The target is a four helix bundle protein from Alphaproteobacteria.

Target sequence: MEKEGSYIKRAKDLEVYRRAYAVSLELHRATLVFPKIEQYALADQMRRSSKAICANLAEGFAKQTHSRPEFARFISMAMGSCSEVETWISYAFDLGYITQAQRDEWLHAYVHIYGMLVNLRERLK

Starting nanobody (VHH), numbered sequentially along its chain: QLQLVESGGGLVQAGGSMRLSCAASRNVETFEMGWHRQAPGKQRELVAKILVGSTDYADSVKGRFTISRDNTKNTVYLQMNSLKVEDTAVYYCAAIRVVSGRTYWGQGTQVTVSS

All structures and binding outcomes described here are computed predictions, and none has been measured.

## Candidate 1: E29K, L51E, G53N

E29K reverses a charge in the binder's CDR1, while L51E and G53N add polar side chains to CDR2. The starting sequence has no reliable placement on the target, so the old residues have no known partners. If these edits are made, binding is likely to be poorer. The variant cannot be placed either, and the starting sequence remains the parent sequence, the best so far and the base for further edits.

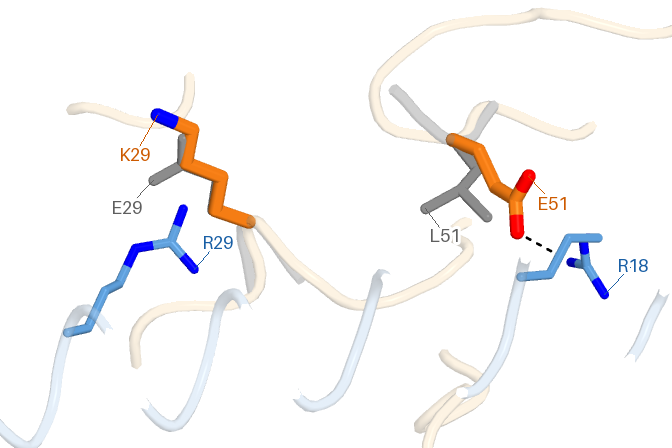
L51E and E29K beside target Arg18 and Arg29, with the old binder laid onto the new pose, old side chains gray, new ones orange and target residues blue. These views use one predicted model apiece and draw its polar contacts as dashes; the discussion ignores those that don't recur across predictions.

## Candidate 2: L51K

Binder Leu51, its contacts undefined, becomes a positively charged lysine. There is reason to expect that L51K makes binding weaker, and leucine stays. No dependable structure explains this, though position 51 may prefer a nonpolar side chain.

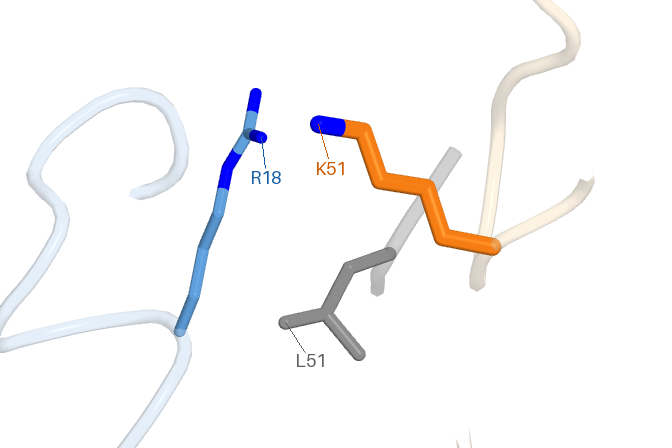
L51K beside target Arg18.

## Candidate 3: E32Y, R97N, V99N

E32Y removes a negative charge from CDR1, while R97N and V99N put amides into CDR3. None of the old residues has an established partner. In this binder, the edits are predicted to reduce binding, and they are dropped. The arrangement of the complex stays uncertain, and no single edit can be blamed.

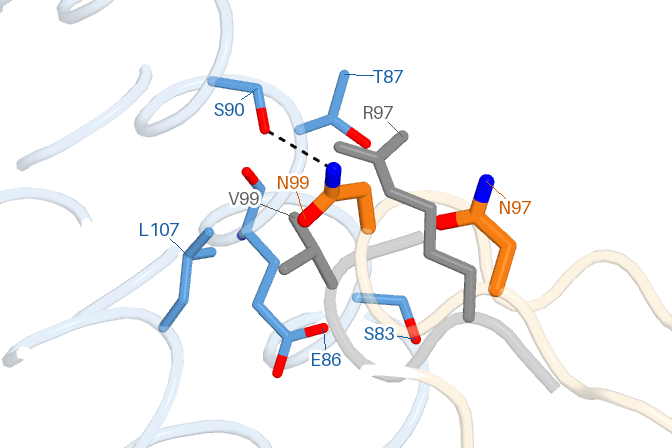
V99N and R97N with target Ser83, Glu86, Thr87, Ser90 and Leu107, the old binder laid onto the new pose.

## Candidate 4: V99H

Binder Val99, still without defined contacts, gives way to the larger, more polar histidine. With V99H on the binder, predicted affinity decreases relative to the parent sequence, so valine is kept. There are no trustworthy contacts to account for the loss.

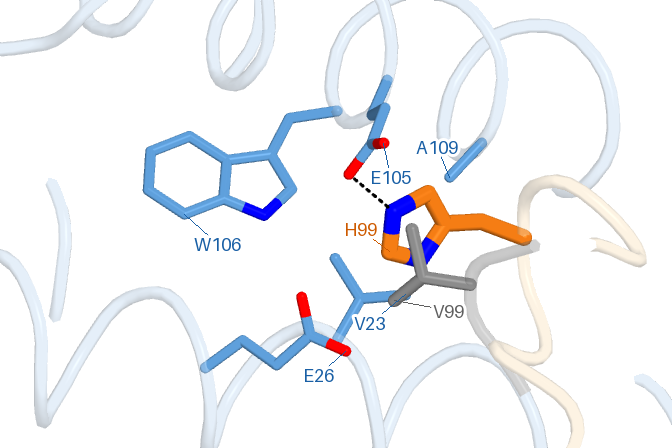
V99H with target Val23, Glu26, Glu105, Trp106 and Ala109.

## Candidate 5: V99K

The same valine becomes a long, charged lysine. For the V99K variant, we would expect weaker binding than for the parent sequence, which stands. The binding mode is again unresolved, but the histidine and lysine results together suggest that larger polar side chains suit position 99 poorly.

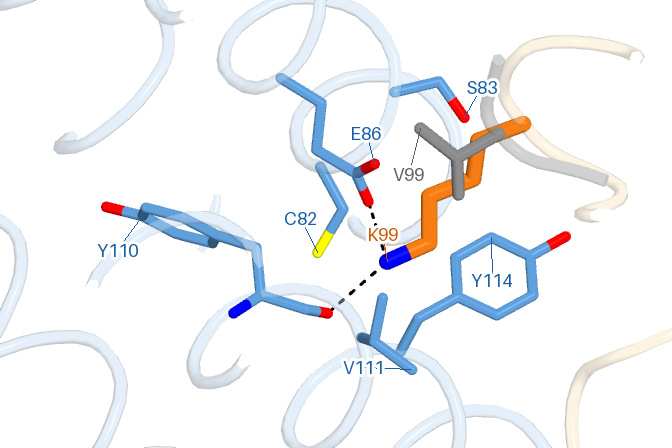
V99K with target Cys82, Ser83, Glu86, Tyr110, Val111 and Tyr114, the old binder laid onto the new pose.

## Candidate 6: S54V

Binder Ser54, a small polar CDR2 residue with no assigned partner, becomes valine. The S54V variant shows far better predicted binding and becomes the parent sequence.

The nanobody now takes up a well-defined position, with Val54 against target Lys12 and Arg18. Both target residues carry their charge at the end of a hydrocarbon stem, and valine's methyl groups probably cover those stems better than a hydroxyl can.

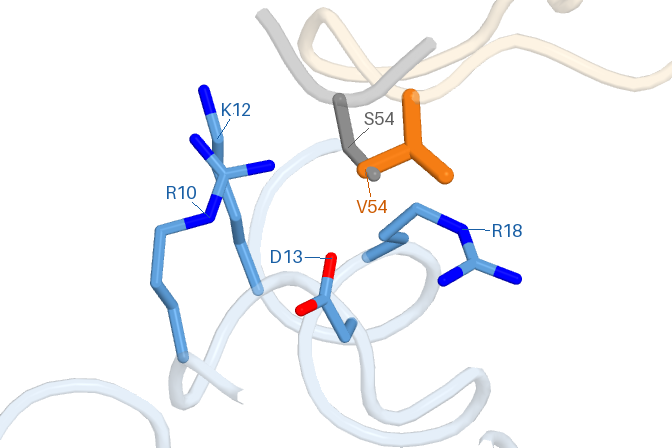
S54V with target Arg10, Lys12, Asp13 and Arg18.

## Candidate 7: N27Y

Binder Asn27 in CDR1, which forms a hydrogen bond to target Arg29, becomes tyrosine. If N27Y is made, binding is likely to be better, and the edit is carried forward.

Tyr27 gives up the hydrogen bond and rests against the same arginine. A broad ring plausibly gains more here than a polar bond that must compete with water.

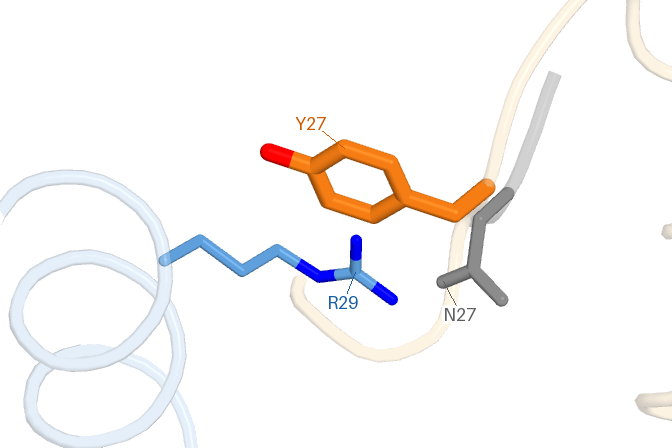
N27Y beside target Arg29.

## Candidate 8: Y27G, V99G

Two binder side chains are removed: Tyr27, which lies against target Arg29, and Val99, which sits among target Val23, Glu26, Glu105 and Trp106. There is reason to expect that the pair makes binding much weaker, and neither edit is kept.

The nanobody loses its defined placement. Lost packing and the extra flexibility of glycine are both likely causes, though the two edits cannot be weighed separately.

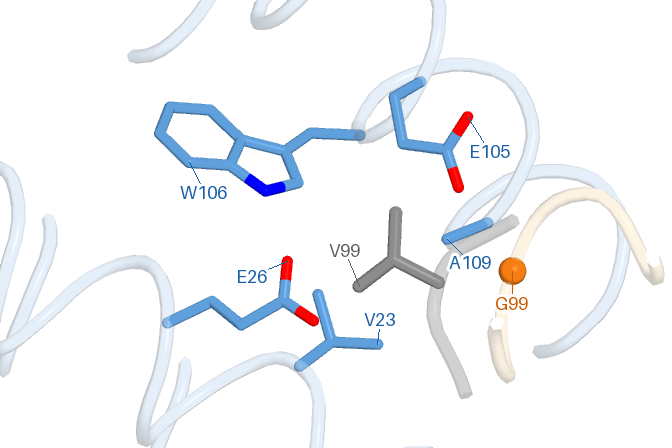
V99G with target Val23, Glu26, Glu105, Trp106 and Ala109.

## Candidate 9: V52I, V54A, V99L

Three binder valines change size while staying nonpolar. Val52 touches target Arg18 and Tyr21, Val54 touches target Lys12 and Arg18, and Val99 meets target Val23, Glu26, Glu105 and Trp106. In this binder, the edits are predicted to reduce binding sharply, so the parent sequence stands.

No reliable complex emerges. Alanine may be too short at 54, or leucine the wrong shape at 99, but neither is tested alone.

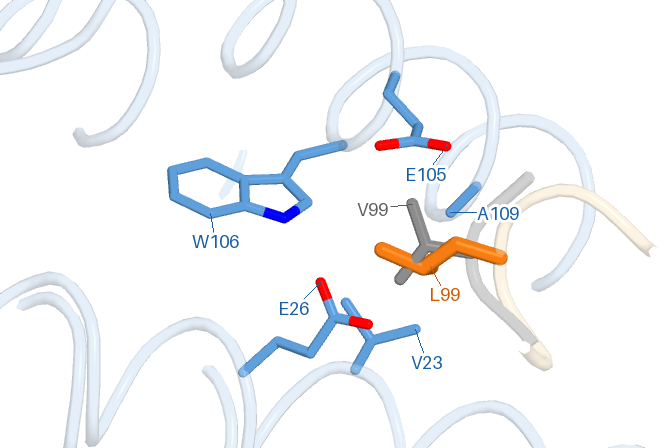
V99L with target Val23, Glu26, Glu105, Trp106 and Ala109.

## Candidate 10: T30K, V54I

Binder Thr30, which rests on target Leu25 and Glu26, becomes lysine, and Val54, against target Lys12 and Arg18, becomes isoleucine. With both edits on the binder, predicted affinity falls far below that of the parent sequence, and they are discarded.

The placement becomes uncertain. Although a lysine near target Glu26 looks attractive by charge, either enlarged side chain might crowd a close contact.

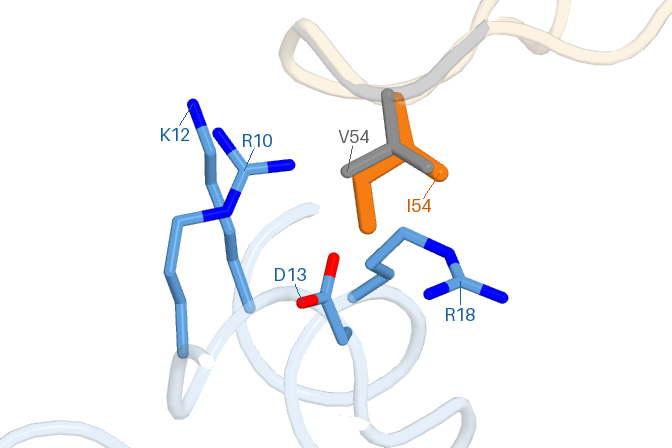
V54I with target Arg10, Lys12, Asp13 and Arg18, the variant laid onto the earlier design's pose.

## Candidate 11: V54K, R97I, S100T

Before these edits, binder Val54 contacts target Lys12 and Arg18, binder Arg97 forms salt bridges with target Glu26 and Glu105, and binder Ser100 only grazes that Glu105. For this variant, we would expect far weaker binding than for the parent sequence, which is retained.

The new contacts cannot be assigned, but charge offers a plausible reading. R97I removes the partner of two acidic groups, while V54K brings a positive charge to an already positive patch.

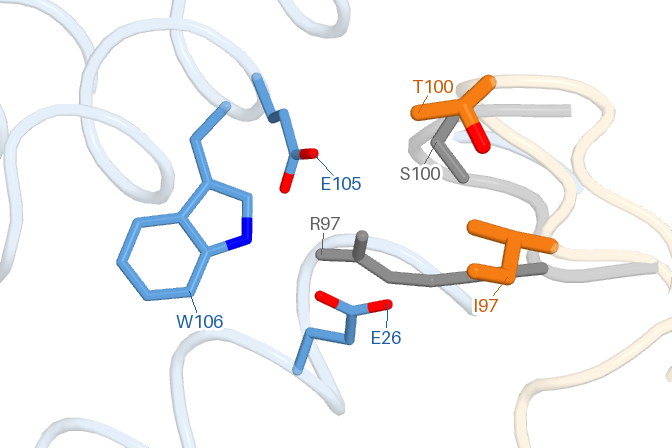
R97I and S100T with target Glu26, Glu105 and Trp106, the variant laid onto the earlier design's pose.

## Candidate 12: V28I, E29D, L51F

In the parent sequence, Val28 has no lasting target contact, Glu29 forms a salt bridge with target Arg29, and Leu51 leans on target Arg18. The variant with V28I, E29D and L51F shows better predicted binding, and all three edits are carried forward.

Ile28 still makes no steady contact, Asp29 keeps the salt bridge, and Phe51 extends along the target helix from Arg18 to Ala22 and Leu25. Target Arg18 also changes partners, gaining a salt bridge with binder Glu32 and contact with Val98 while losing Val52 and Val54. Binder Val99 slips off target Glu105. The ring's wider reach is a likely contributor, although this candidate does not isolate it.

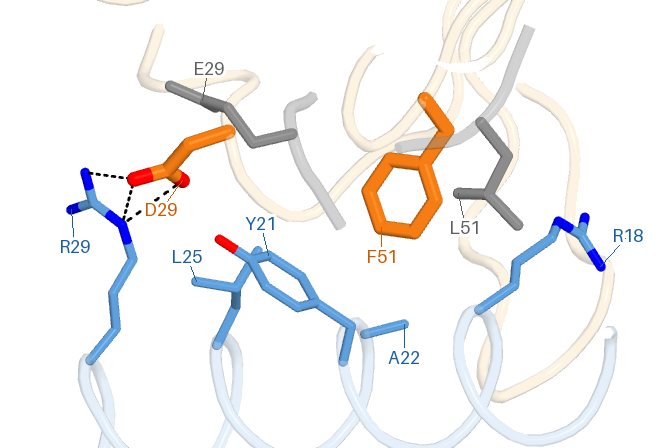
L51F and E29D with target Arg18, Tyr21, Ala22, Leu25 and Arg29.

## Candidate 13: I96Y

Binder Ile96 in CDR3, which has no consistent contact with the target, becomes tyrosine. If I96Y is made, binding is likely to be comparable, and the parent sequence is unchanged. Tyr96 only brushes target Arg18, probably too lightly to matter.

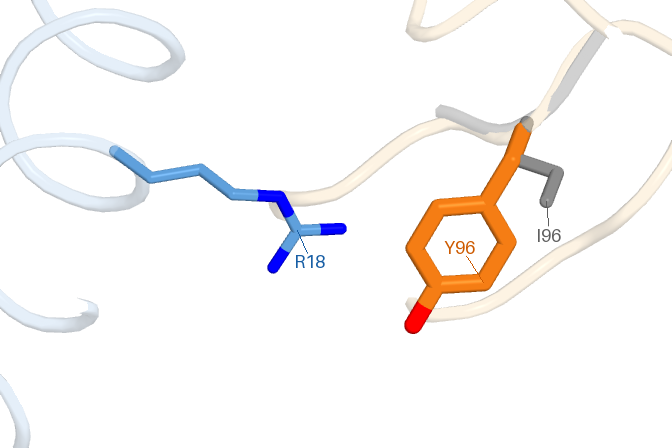
I96Y beside target Arg18.

## Candidate 14: V52I, V98I

Two binder valines each gain a carbon. Val52 makes a backbone hydrogen bond to target Lys12 and touches Tyr21, while Val98 lies against target Arg18, Arg19 and Ala22. There is reason to expect that the pair makes binding stronger, and both edits enter the parent sequence.

Ile52 keeps its contacts and also reaches target Tyr17. Ile98 holds target Arg19 and Ala22 but leaves Arg18, and binder Val99 regains target Glu105. Fuller nonpolar packing at either position may explain the gain. V52I is evidently tolerated here, which hints that the other edits drive the loss in candidate 9.

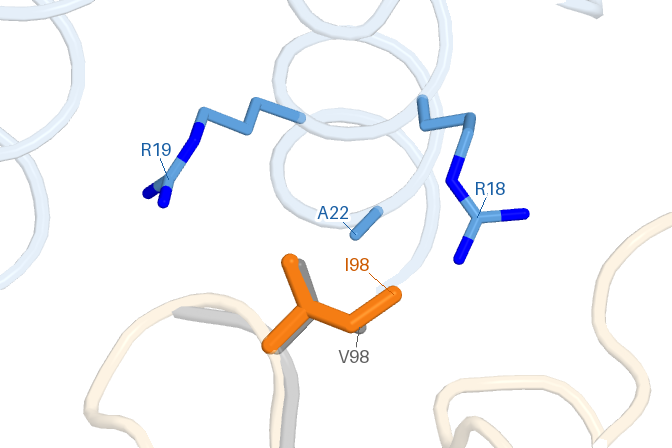
V98I with target Arg18, Arg19 and Ala22.

## Candidate 15: E32Y

Binder Glu32, the salt-bridge partner of target Arg18, becomes tyrosine. In this binder, E32Y is predicted to reduce binding, and glutamate stays.

Tyr32 lies against the arginine and forms a hydrogen bond to it, and binder Val54 touches it again. However, binder Phe51 loses target Leu25, and binder Arg97 no longer packs against target Glu26. A neutral hydrogen bond apparently cannot make up for the charge pair and the disturbed packing.

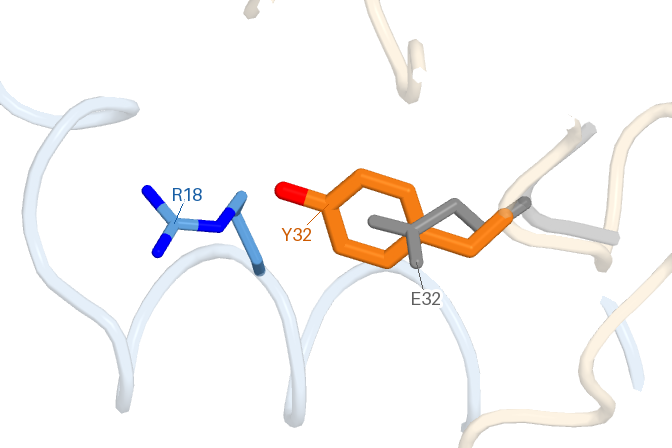
E32Y beside target Arg18.

## Candidate 16: I98A

Binder Ile98, which covers target Arg19 and Ala22, is cut back to alanine. With I98A on the binder, predicted affinity drops steeply relative to the parent sequence, so isoleucine is kept.

Ala98 scarcely reaches either residue. The salt bridge from binder Glu32 to target Arg18 also disappears, as does the contact of binder Phe51 with target Leu25. Bulk at 98 seems both to cover the helix and to support neighbouring interactions.

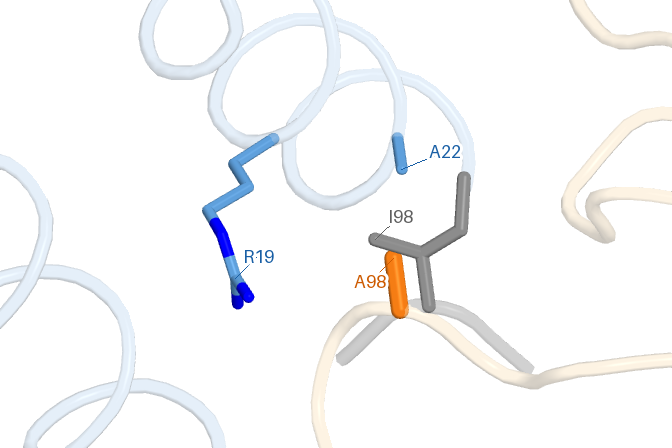
I98A with target Arg19 and Ala22.

## Candidate 17: F51L

Binder Phe51, which now spans target Arg18, Tyr21, Ala22 and Leu25, returns to leucine. The F51L variant shows much poorer predicted binding and is set aside.

Leu51 reaches only target Arg18. Binder Glu32 loses its salt bridge, and binder Ile52 loses both target Tyr17 and its backbone hydrogen bond to Lys12. New contacts, from binder Asp29 to target Leu25 and from binder Ile52 and Val54 to target Arg18, do not compensate. This single edit suggests that the ring organises its surroundings, and it supports L51F as a main source of the gain in candidate 12.

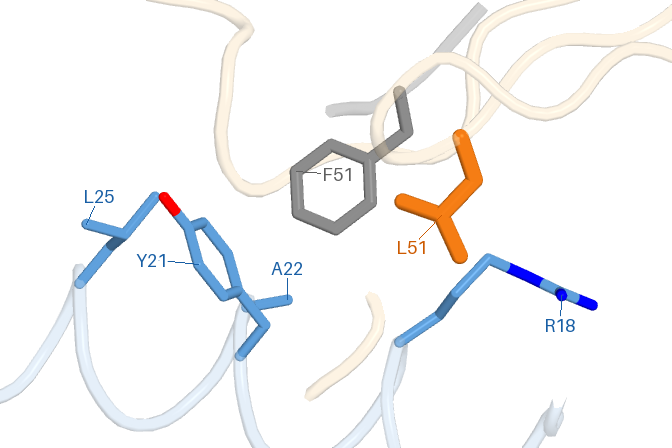
F51L with target Arg18, Tyr21, Ala22 and Leu25.

## Candidate 18: Y27N, D29E, F51L

Three binder positions return to their starting residues. Beforehand, Tyr27 rests on target Arg29, Asp29 pairs with its charge, and Phe51 covers target Arg18, Tyr21, Ala22 and Leu25. For this variant, we would expect far weaker binding than for the parent sequence, which stands.

The nanobody shifts on the target. Asn27 hardly meets target Arg29, Glu29 keeps the salt bridge and adds target Leu25, and Leu51 holds only target Arg18. Binder Glu32 and Ile52 suffer the same losses as with F51L alone, while Ile52 and Val54 gain target Arg18 and Val99 gains target Trp106. F51L could account for a large loss by itself, so the cost of the other edits is unclear.

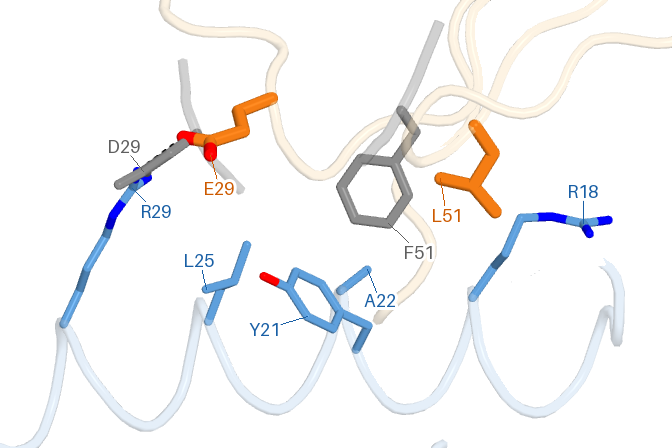
F51L and D29E with target Arg18, Tyr21, Ala22, Leu25 and Arg29.

## What this target wants from a binder

The best design is candidate 14, which carries N27Y, V28I, E29D, L51F, V52I, S54V and V98I. Its interface is modelled with confidence, and it is predicted to bind far better than the starting nanobody.

Final sequence: QLQLVESGGGLVQAGGSMRLSCAASRYIDTFEMGWHRQAPGKQRELVAKIFIGVTDYADSVKGRFTISRDNTKNTVYLQMNSLKVEDTAVYYCAAIRIVSGRTYWGQGTQVTVSS

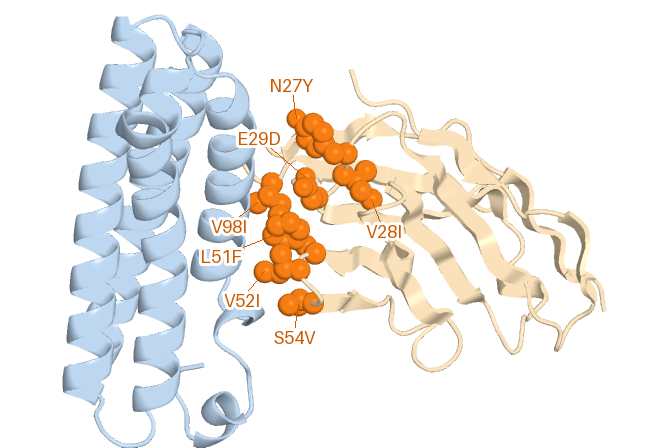
The whole final complex, with the target pale blue, the binder pale orange and the side chains that differ from the start as orange spheres.

The predictions favor nonpolar side chains fitted along the target helix from Tyr17 to Arg29. Single edits give the clearest support to three binder positions: an aromatic Phe51 across target Arg18, Tyr21, Ala22 and Leu25, a bulky branched residue at 98 over target Arg19 and Ala22, and Val54 against target Lys12. The packing is completed by binder Ile52 on target Tyr17 and Tyr21, binder Thr30 on target Leu25 and Glu26, and binder Val99 on target Val23, Glu26 and Glu105.

They also favor complementary charges around this packing. Binder Glu32 pairs with target Arg18, an acid at binder position 29 with target Arg29, and binder Arg97 with target Glu26 and Glu105, although only the Glu32 pair is tested alone. Target Arg29 is better served by a tyrosine ring at binder position 27 than by asparagine.

The predictions disfavor leucine or a charged residue in place of Phe51, alanine at 98, and tyrosine in place of Glu32. Binder Val54 and Val99 are best left as they are: every candidate that replaces either has poorer predicted binding, though often with other edits present.